# Redesigning a minibinder for a DauR-like HTH protein

The target is the transcriptional regulator DauR-like HTH domain-containing protein.

Target sequence: MTESADHPPAAGDTAAASGNPSATLDHPLVSAVKPLVDAMGAELLGPEQAEQDDVVLAWEGRDVIAVRLPQLSDSLDHILAAMERRHGMPLADLDRKAKQSVVRTLEARGAFSVRHGVETVAGALGVSRFTVYNYLNREHAAKGE

Starting binder: PSEFEKQFEELKKYAKDGFDAEGILELVDKMRENAEDYDELIEKFITEFEKFALEVIKKRKKQ

Computed backbone of the complex, before any changes:
Amino acid sequence: MTESADHPPAAGDTAAASGNPSATLDHPLVSAVKPLVDAMGAELLGPEQAEQDDVVLAWEGRDVIAVRLPQLSDSLDHILAAMERRHGMPLADLDRKAKQSVVRTLEARGAFSVRHGVETVAGALGVSRFTVYNYLNREHAAKGE
Amino acid sequence: PSEFEKQFEELKKYAKDGFDAEGILELVDKMRENAEDYDELIEKFITEFEKFALEVIKKRKKQ
């Protein structure tokens, strides 16, 4: 009758605001690093949420915040090529919803912190830089930023 | 004169016994491993953070 029990959705939805440390936003260390974290597409987490690859920053001997870097293991061009192989077609041929998903994935990987990142992504998607910014703004609005 | 530079100058005011210079150096190292070529503003911020953290560590060793 109902047999879909082997598909547990382990991936977190957008229900949790991006590890929101609102209780610590006034801390001097958080205020100092937040502009950089936001600009590079990194994530702020509570220190208890930190994993092995995250960086925990302390203040006066106490852990205050953790930073999770985007996953940029290769150059942006290599990442774009890998995404084309995954989709089985040029990124420019994707429909609008798929292009928006690609932009979201690339933002999570810090693509827009790379020199000329917006221009490079726009070229690969066959859209204007305005369109890429529009996709990014929709992503930020969904997060409540 | 970016918002990053203003925030960095504020951080220097608080960088006494509490500042985690070693944690900032680890962050900088991981950022450089994460991407080879960041946007120009971000590269400047990385460089300034690293320089300041090293100065803090150097001052601690002189004490």

All structures and binding effects here are predicted rather than measured, and may be mistaken.

## Asp37 to Gln

What happens when binder loop residue Asp37, which only grazes the target's Val114 and Arg115, becomes Gln? Predicted binding is reduced, and the mutant has no reliable placement. Such faint contacts explain little, though the negative charge may matter near Arg115. The starting design remains the parent sequence.

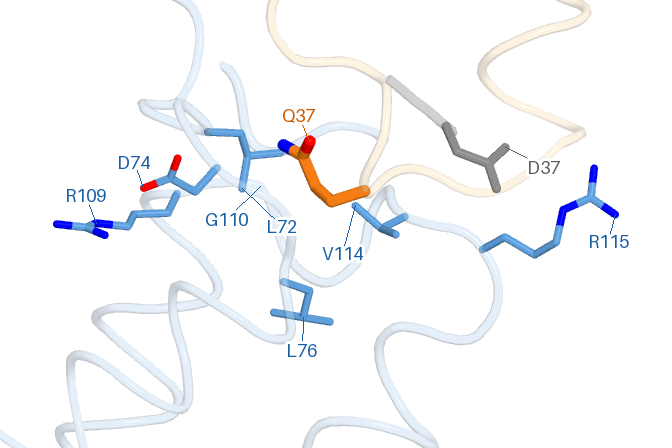
Asp37 to Gln overlaid on the parent's pose near Val114 and Arg115, with the old side chain gray, the new one orange and target residues blue. Only one of the repeated predictions is pictured each time, with dashes for its possible hydrogen bonds; the text counts only contacts that most of the models share.

## Tyr38 to Thr and Phe45 to Ile

Tyr38 rests on the target's Met40 and Ser113, and Phe45 on its Leu36, so what do Thr and Ile do in their places? The mutant ranks worse and cannot be docked with confidence. Both changes trade a ring for a shorter, branched side chain, and either could leave a gap.

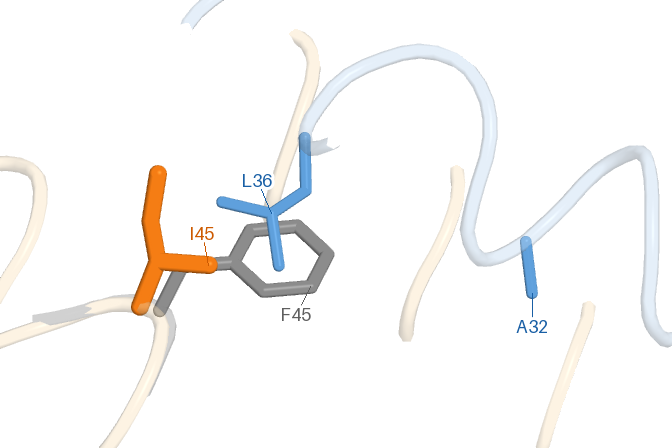
Phe45 to Ile overlaid on the parent's pose, by target Ala32 and Leu36.

## Asp37 to Leu

How does Leu compare with Asp37 at the fringe of the target's Val114 and Arg115? The modelled interaction gets weaker, and its geometry is uncertain. Polar and greasy replacements have both lost ground, suggesting that Asp contributes its charge or helps shape the loop.

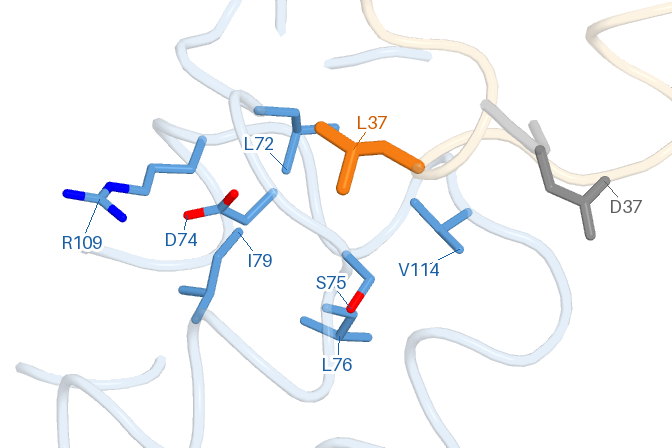
Asp37 to Leu overlaid on the parent's pose, near target Leu72, Leu76 and Val114.

## Asn34 to Ile

Asn34, in the binder's second helix, lies against target Leu69 and Leu72 and hydrogen-bonds to the backbone of Pro70 and Leu72. What if it becomes Ile? Predicted binding is improved, and this mutant becomes the parent sequence. Ile gives up the hydrogen bonds but keeps both leucine contacts. Covering these greasy side chains is probably worth more than polar bonds that water can also supply.

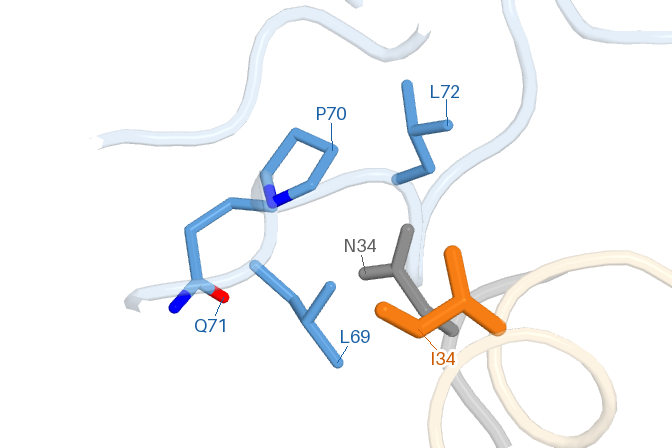
Asn34 to Ile beside target Leu69, Pro70 and Leu72.

## Lys30 to Thr

Can Thr stand in for Lys30, which lies across the target's Val55 and Leu69 and hydrogen-bonds to its Asp53 backbone? The mutant ranks far worse, with no dependable pose. Lysine offers a long hydrocarbon stem for packing and an amine for bonding, and Thr is probably too short for either job.

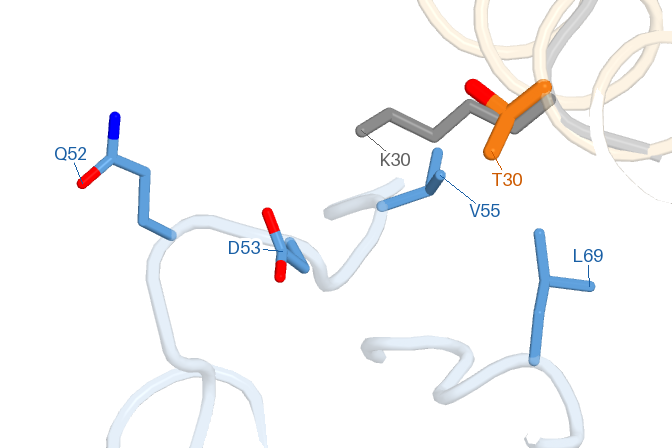
Lys30 to Thr overlaid on the parent's pose, with target Asp53, Val55 and Leu69.

## Leu27 to Phe

Leu27 nestles among the target's Val55, Val67 and Leu69, so how does the larger Phe fare? Predicted binding is sharply reduced, and no convincing complex emerges. The site is hydrophobic, but it seems to select for shape too, and a rigid ring may crowd it.

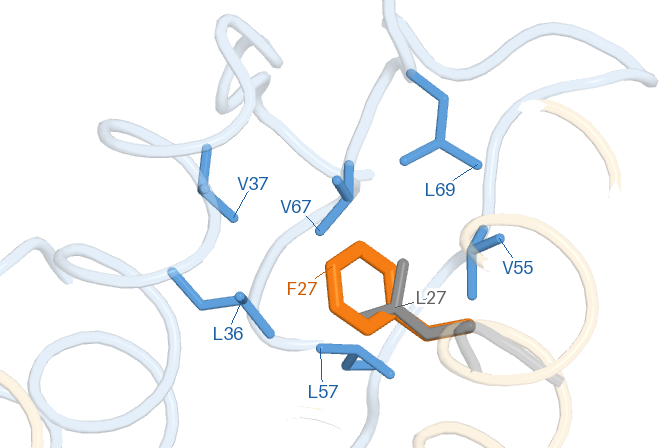
Leu27 to Phe overlaid on the parent's pose, among target Val55, Val67 and Leu69.

## Asp39 to Gln

Binder Asp39 makes a backbone-to-backbone hydrogen bond with target Ser113, so does changing its side chain to Gln matter? The modelled interaction gets much weaker, and the binder's position becomes unclear. That contact does not explain the loss, since Gln has the same backbone. Asp may instead cap the start of the binder's third helix.

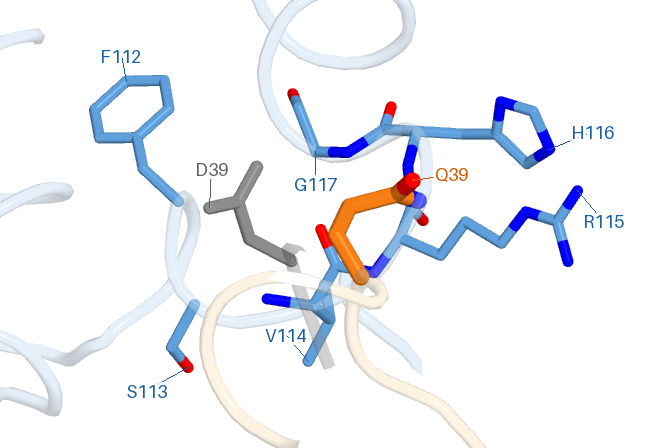
Asp39 to Gln overlaid on the parent's pose, near target Ser113 and Arg115.

## Asp20 to Val, Glu26 to Asp and Leu41 to Tyr

Asp20 touches target Ala58 and hydrogen-bonds to its backbone, Glu26 leans on target Val55, and Leu41 has no lasting target contact. What comes of Val, Asp and Tyr, respectively? This mutant ranks far worse and has no trustworthy pose. Val cannot form a side-chain hydrogen bond and Asp has less reach than Glu, but the three effects cannot be separated.

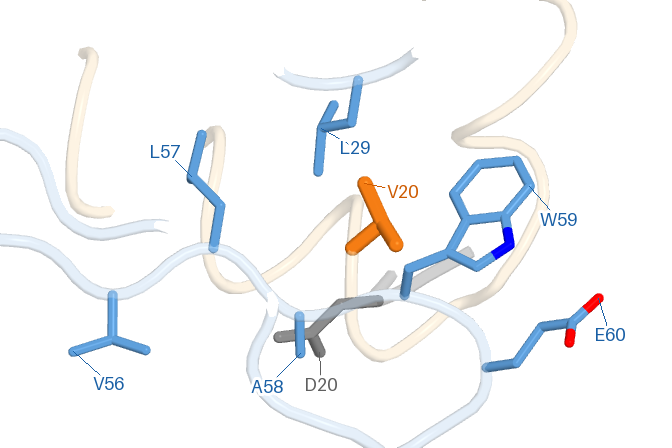
Asp20 to Val near target Leu57, Ala58 and Trp59.

## Phe4 to Tyr and Lys16 to Asp

Phe4 sits on the target's Pro35, while Lys16 has no regular partner on the target. What follows when they become Tyr and Asp? Predicted binding is reduced. The binder shifts, neither new residue holds a contact, and its Gln7 leaves target Ser31. The added hydroxyl may suit the nonpolar proline poorly, though the charge reversal could also be responsible.

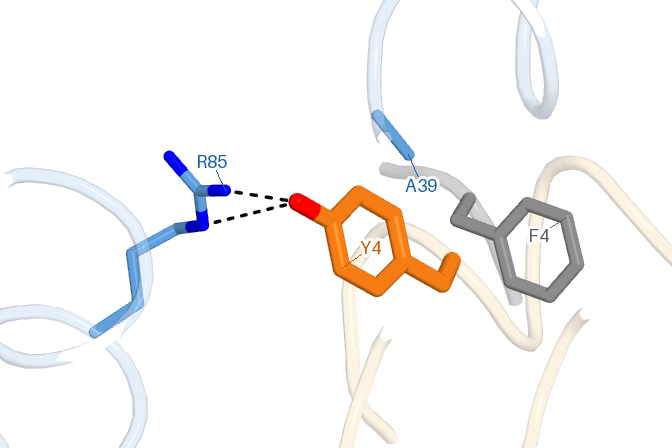
Phe4 to Tyr near target Ala39 and Arg85, with the parent overlaid on the new pose.

## Met31 to Leu, Asp39 to Tyr and Leu41 to Tyr

Met31 reaches target Leu36, Met40 and Leu69, Asp39 bonds to the target's Ser113 backbone, and Leu41 has no stable target contact. How do Leu at 31 and Tyr at the other two perform? The mutant ranks far worse, without a credible docking. Branched Leu may fit less well than flexible Met, but replacing Asp39 was already costly alone.

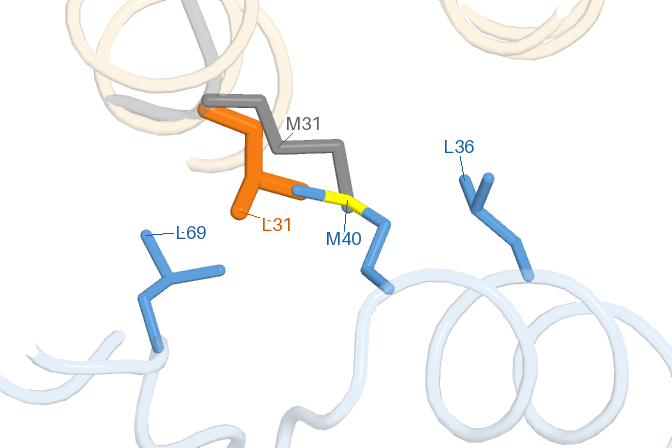
Met31 to Leu overlaid on the parent's pose, among target Leu36, Met40 and Leu69.

## Gln7 to Leu, Lys30 to His and Ile42 to Val

Gln7 meets target Ser31, Lys30 spans target Asp53, Val55 and Leu69, and Ile42 contacts target Leu36, Ala39, Met40 and Ser113. What do Leu, His and Val bring to these positions? Predicted binding is greatly reduced, leaving the pose unresolved. His, like Thr, lacks lysine's reach, and Val offers less packing surface than Ile, though no one change can be blamed.

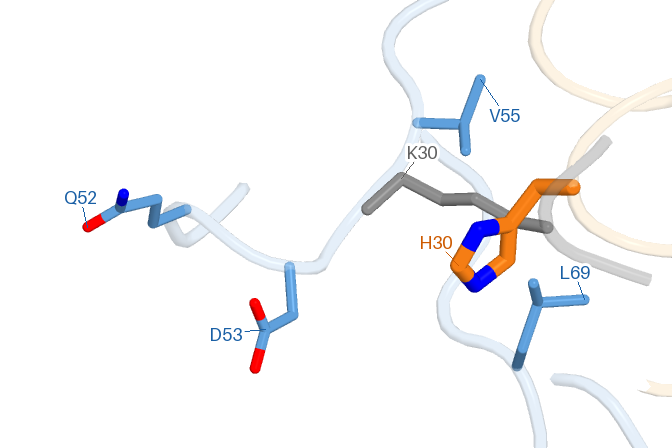
Lys30 to His overlaid on the parent's pose, with target Asp53, Val55 and Leu69.

## Gln7 to Lys and Phe45 to Met

In the current parent sequence, Gln7 touches target Ser31 and Phe45 no longer holds a target contact. What about Lys and Met here? The modelled interaction gets much stronger, and both changes are carried forward. Lys7 covers target Ser31 and Ala32, while Met45 settles onto Pro35 and Leu36. Long, flexible side chains may follow this target helix more closely, although the credit belongs to the pair.

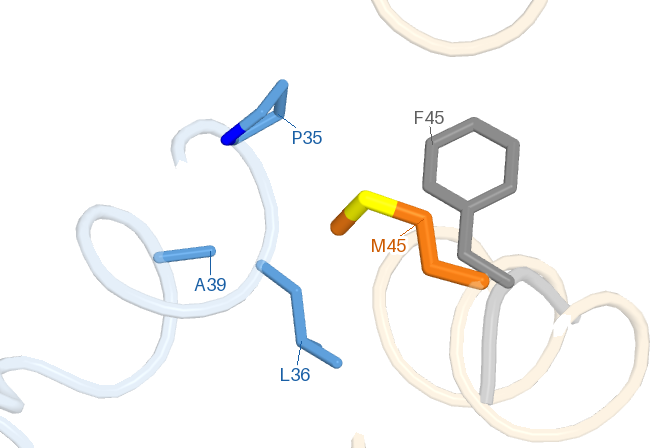
Phe45 to Met by target Pro35, Leu36 and Ala39, with the parent overlaid on the new pose.

## Ile24 to Met

Ile24 rests against the target's Leu57, so what does Met make of that spot? Predicted binding is essentially unchanged, and Ile stays. Met brushes target Leu29, Val33 and Leu57, apparently trading one firm contact for several light ones.

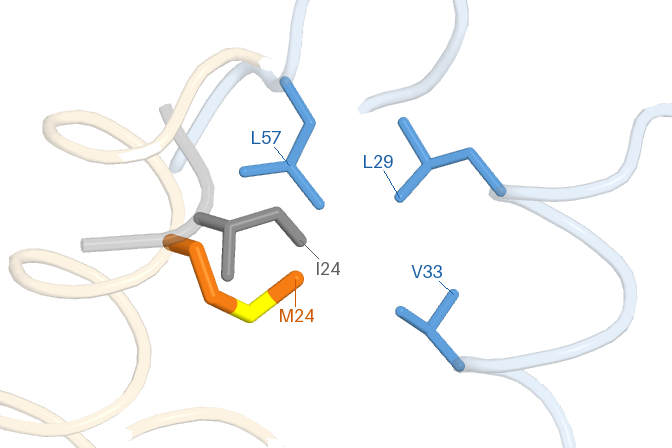
Ile24 to Met near target Leu29, Val33 and Leu57.

## Tyr14 to Lys, Phe19 to Leu and Glu36 to Ile

Tyr14 lies on target Pro28 and Trp59, Phe19 also meets Trp59, and Glu36 has no consistent target contact. How does a mutant with Lys, Leu and Ile at these positions compare? It ranks better and becomes the parent sequence. Lys14 keeps both contacts, plausibly laying its stem along the rings. Leu19 only skims target Leu29 and Trp59, Ile36 grazes target Met40 and Arg109, and binder Ile24 loses Leu57. These contacts offer no clear explanation for the gain.

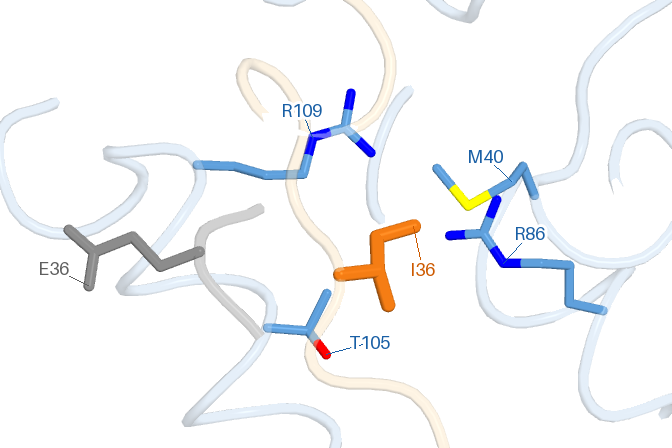
Glu36 to Ile near target Met40 and Arg109, with the parent overlaid on the new pose.

## Asp29 to Lys

Does reversing the charge matter at binder Asp29, which makes no sustained target contact? The mutant ranks about the same and is not adopted. Lys finds no partner either, so the target seems indifferent to this charge.

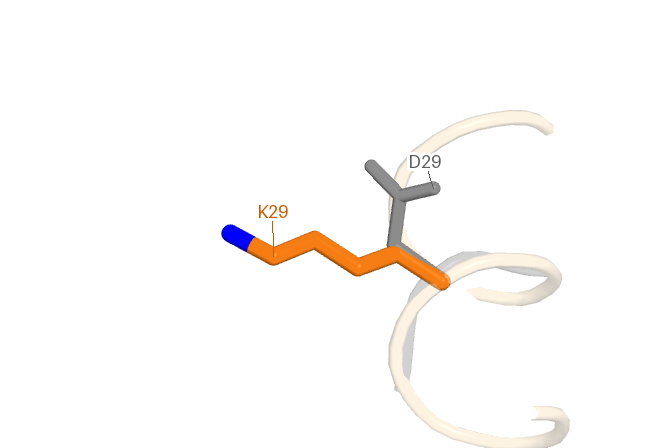
Asp29 to Lys with the parent overlaid on the new pose, and no target residue close enough to show.

## Met31 to Gln and Met45 to Asp

Met31 contacts target Leu36, Val37, Met40 and Leu69, and Met45 covers target Pro35 and Leu36. What happens with Gln and Asp instead? The modelled interaction gets far weaker, with no well-defined complex. Both changes put polar groups against a greasy surface, where they would probably shed water without gaining a bonding partner.

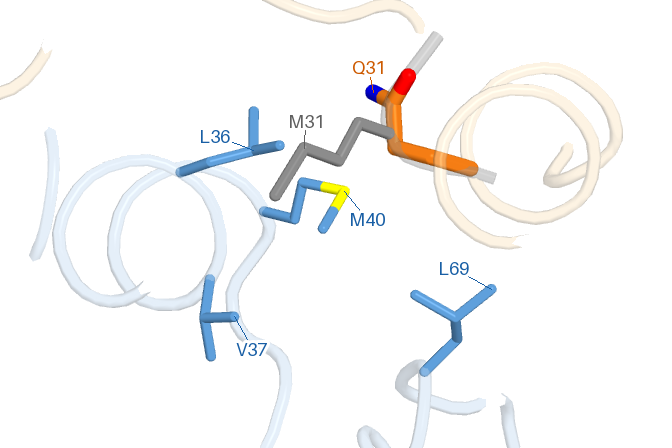
Met31 to Gln among target Leu36, Val37, Met40 and Leu69.

## Ile36 to Glu

Binder Ile36 lightly touches target Met40 and Arg109, so what does restoring Glu do? Predicted binding is about unchanged, and the parent sequence keeps Ile. Glu makes no persistent contact. This suggests that the earlier triple mutant owed its gain to Lys14, Leu19 or both.

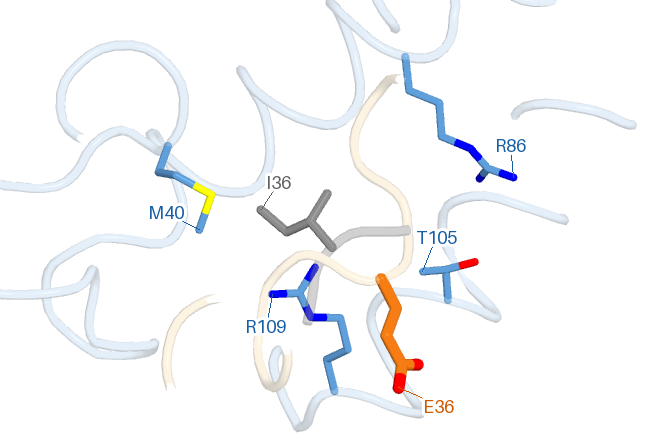
Ile36 to Glu near target Met40 and Arg109.

## Glu26 to Phe and Leu27 to Val

Glu26 and Leu27 both press on target Val55, and Leu27 also reaches Val67. How do Phe and Val compare? The mutant ranks far worse. Both new residues touch Val55, but Val27 falls short of Val67. Binder Lys30 also loses Val55 and its bond to the Asp53 backbone, while Leu19 gains packing against target Trp59. The smaller Val may underfill its site, or Phe may displace Lys30.

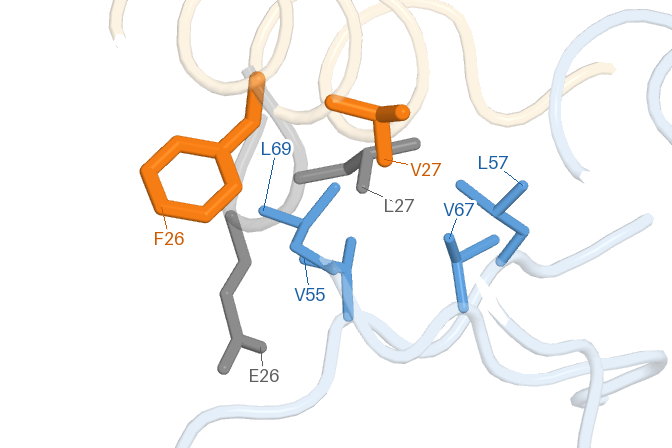
Glu26 to Phe and Leu27 to Val, with target Val55, Leu57, Val67 and Leu69.

## Lys7 to Phe and Phe8 to Trp

Lys7 lies along target Ser31 and Ala32, and Phe8 just reaches Ala32. What is the effect of Phe at 7 and Trp at 8? Predicted binding is steeply reduced, and the binder cannot be placed reliably. Two bulkier side chains may be too much for this close approach to the target helix.

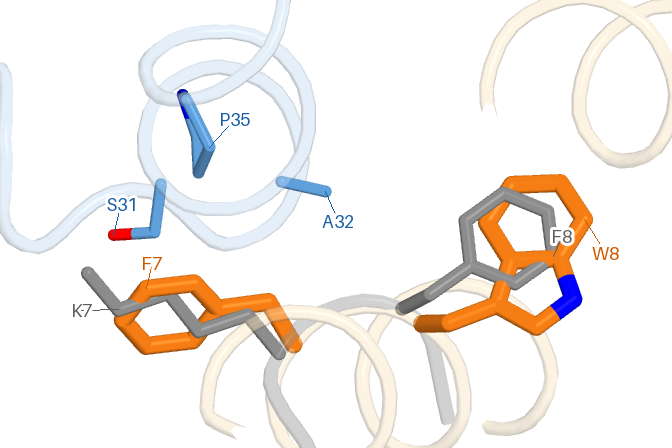
Lys7 to Phe and Phe8 to Trp overlaid on the parent's pose, by target Ser31, Ala32 and Pro35.

## What the target wants

The best design carries Gln7 to Lys, Tyr14 to Lys, Phe19 to Leu, Asn34 to Ile, Glu36 to Ile and Phe45 to Met. It ranks far better than the start, with a confidently predicted interface.

Final binder: PSEFEKKFEELKKKAKDGLDAEGILELVDKMREIAIDYDELIEKMITEFEKFALEVIKKRKKQ

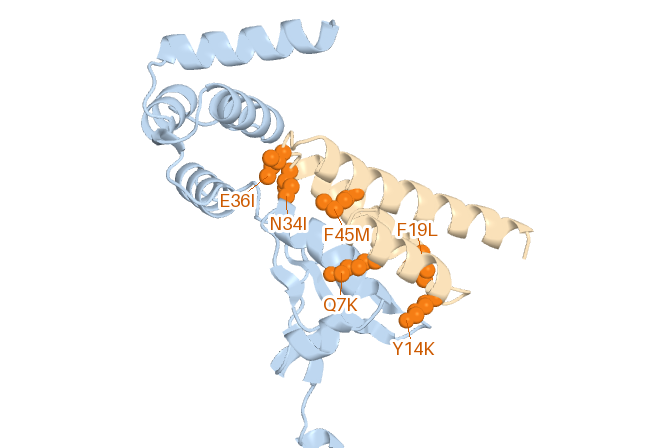
The final complex, with the target pale blue, the binder pale orange and changed side chains as orange spheres.

The predictions favor well-fitted hydrophobic side chains at the center. Binder Met31, Ile42, Met45, Ile46 and Phe49 cover the target helix around Leu36 and Met40, with Phe4 on Pro35. Binder Leu27 fits against target Val55 and Val67, and Ile suits position 34, beside target Leu69, better than Asn.

Around this core, they favor long lysines: binder Lys7 on target Ser31 and Ala32, Lys14 on Pro28 and Trp59, and Lys30 across Val55 and Leu69 to the Asp53 backbone. Binder Gly18 and Asp20 hydrogen-bond to the target backbone at Glu60 and Ala58.

Binder positions 24, 29 and 36 tolerate the changes tried. The predictions argue against shortening Lys30, enlarging Leu27 or replacing Asp37 or Asp39. Less certainly, because the changes came in groups, they also discourage polar residues at 31 and 45, a smaller residue at 27 and extra bulk at 7 and 8.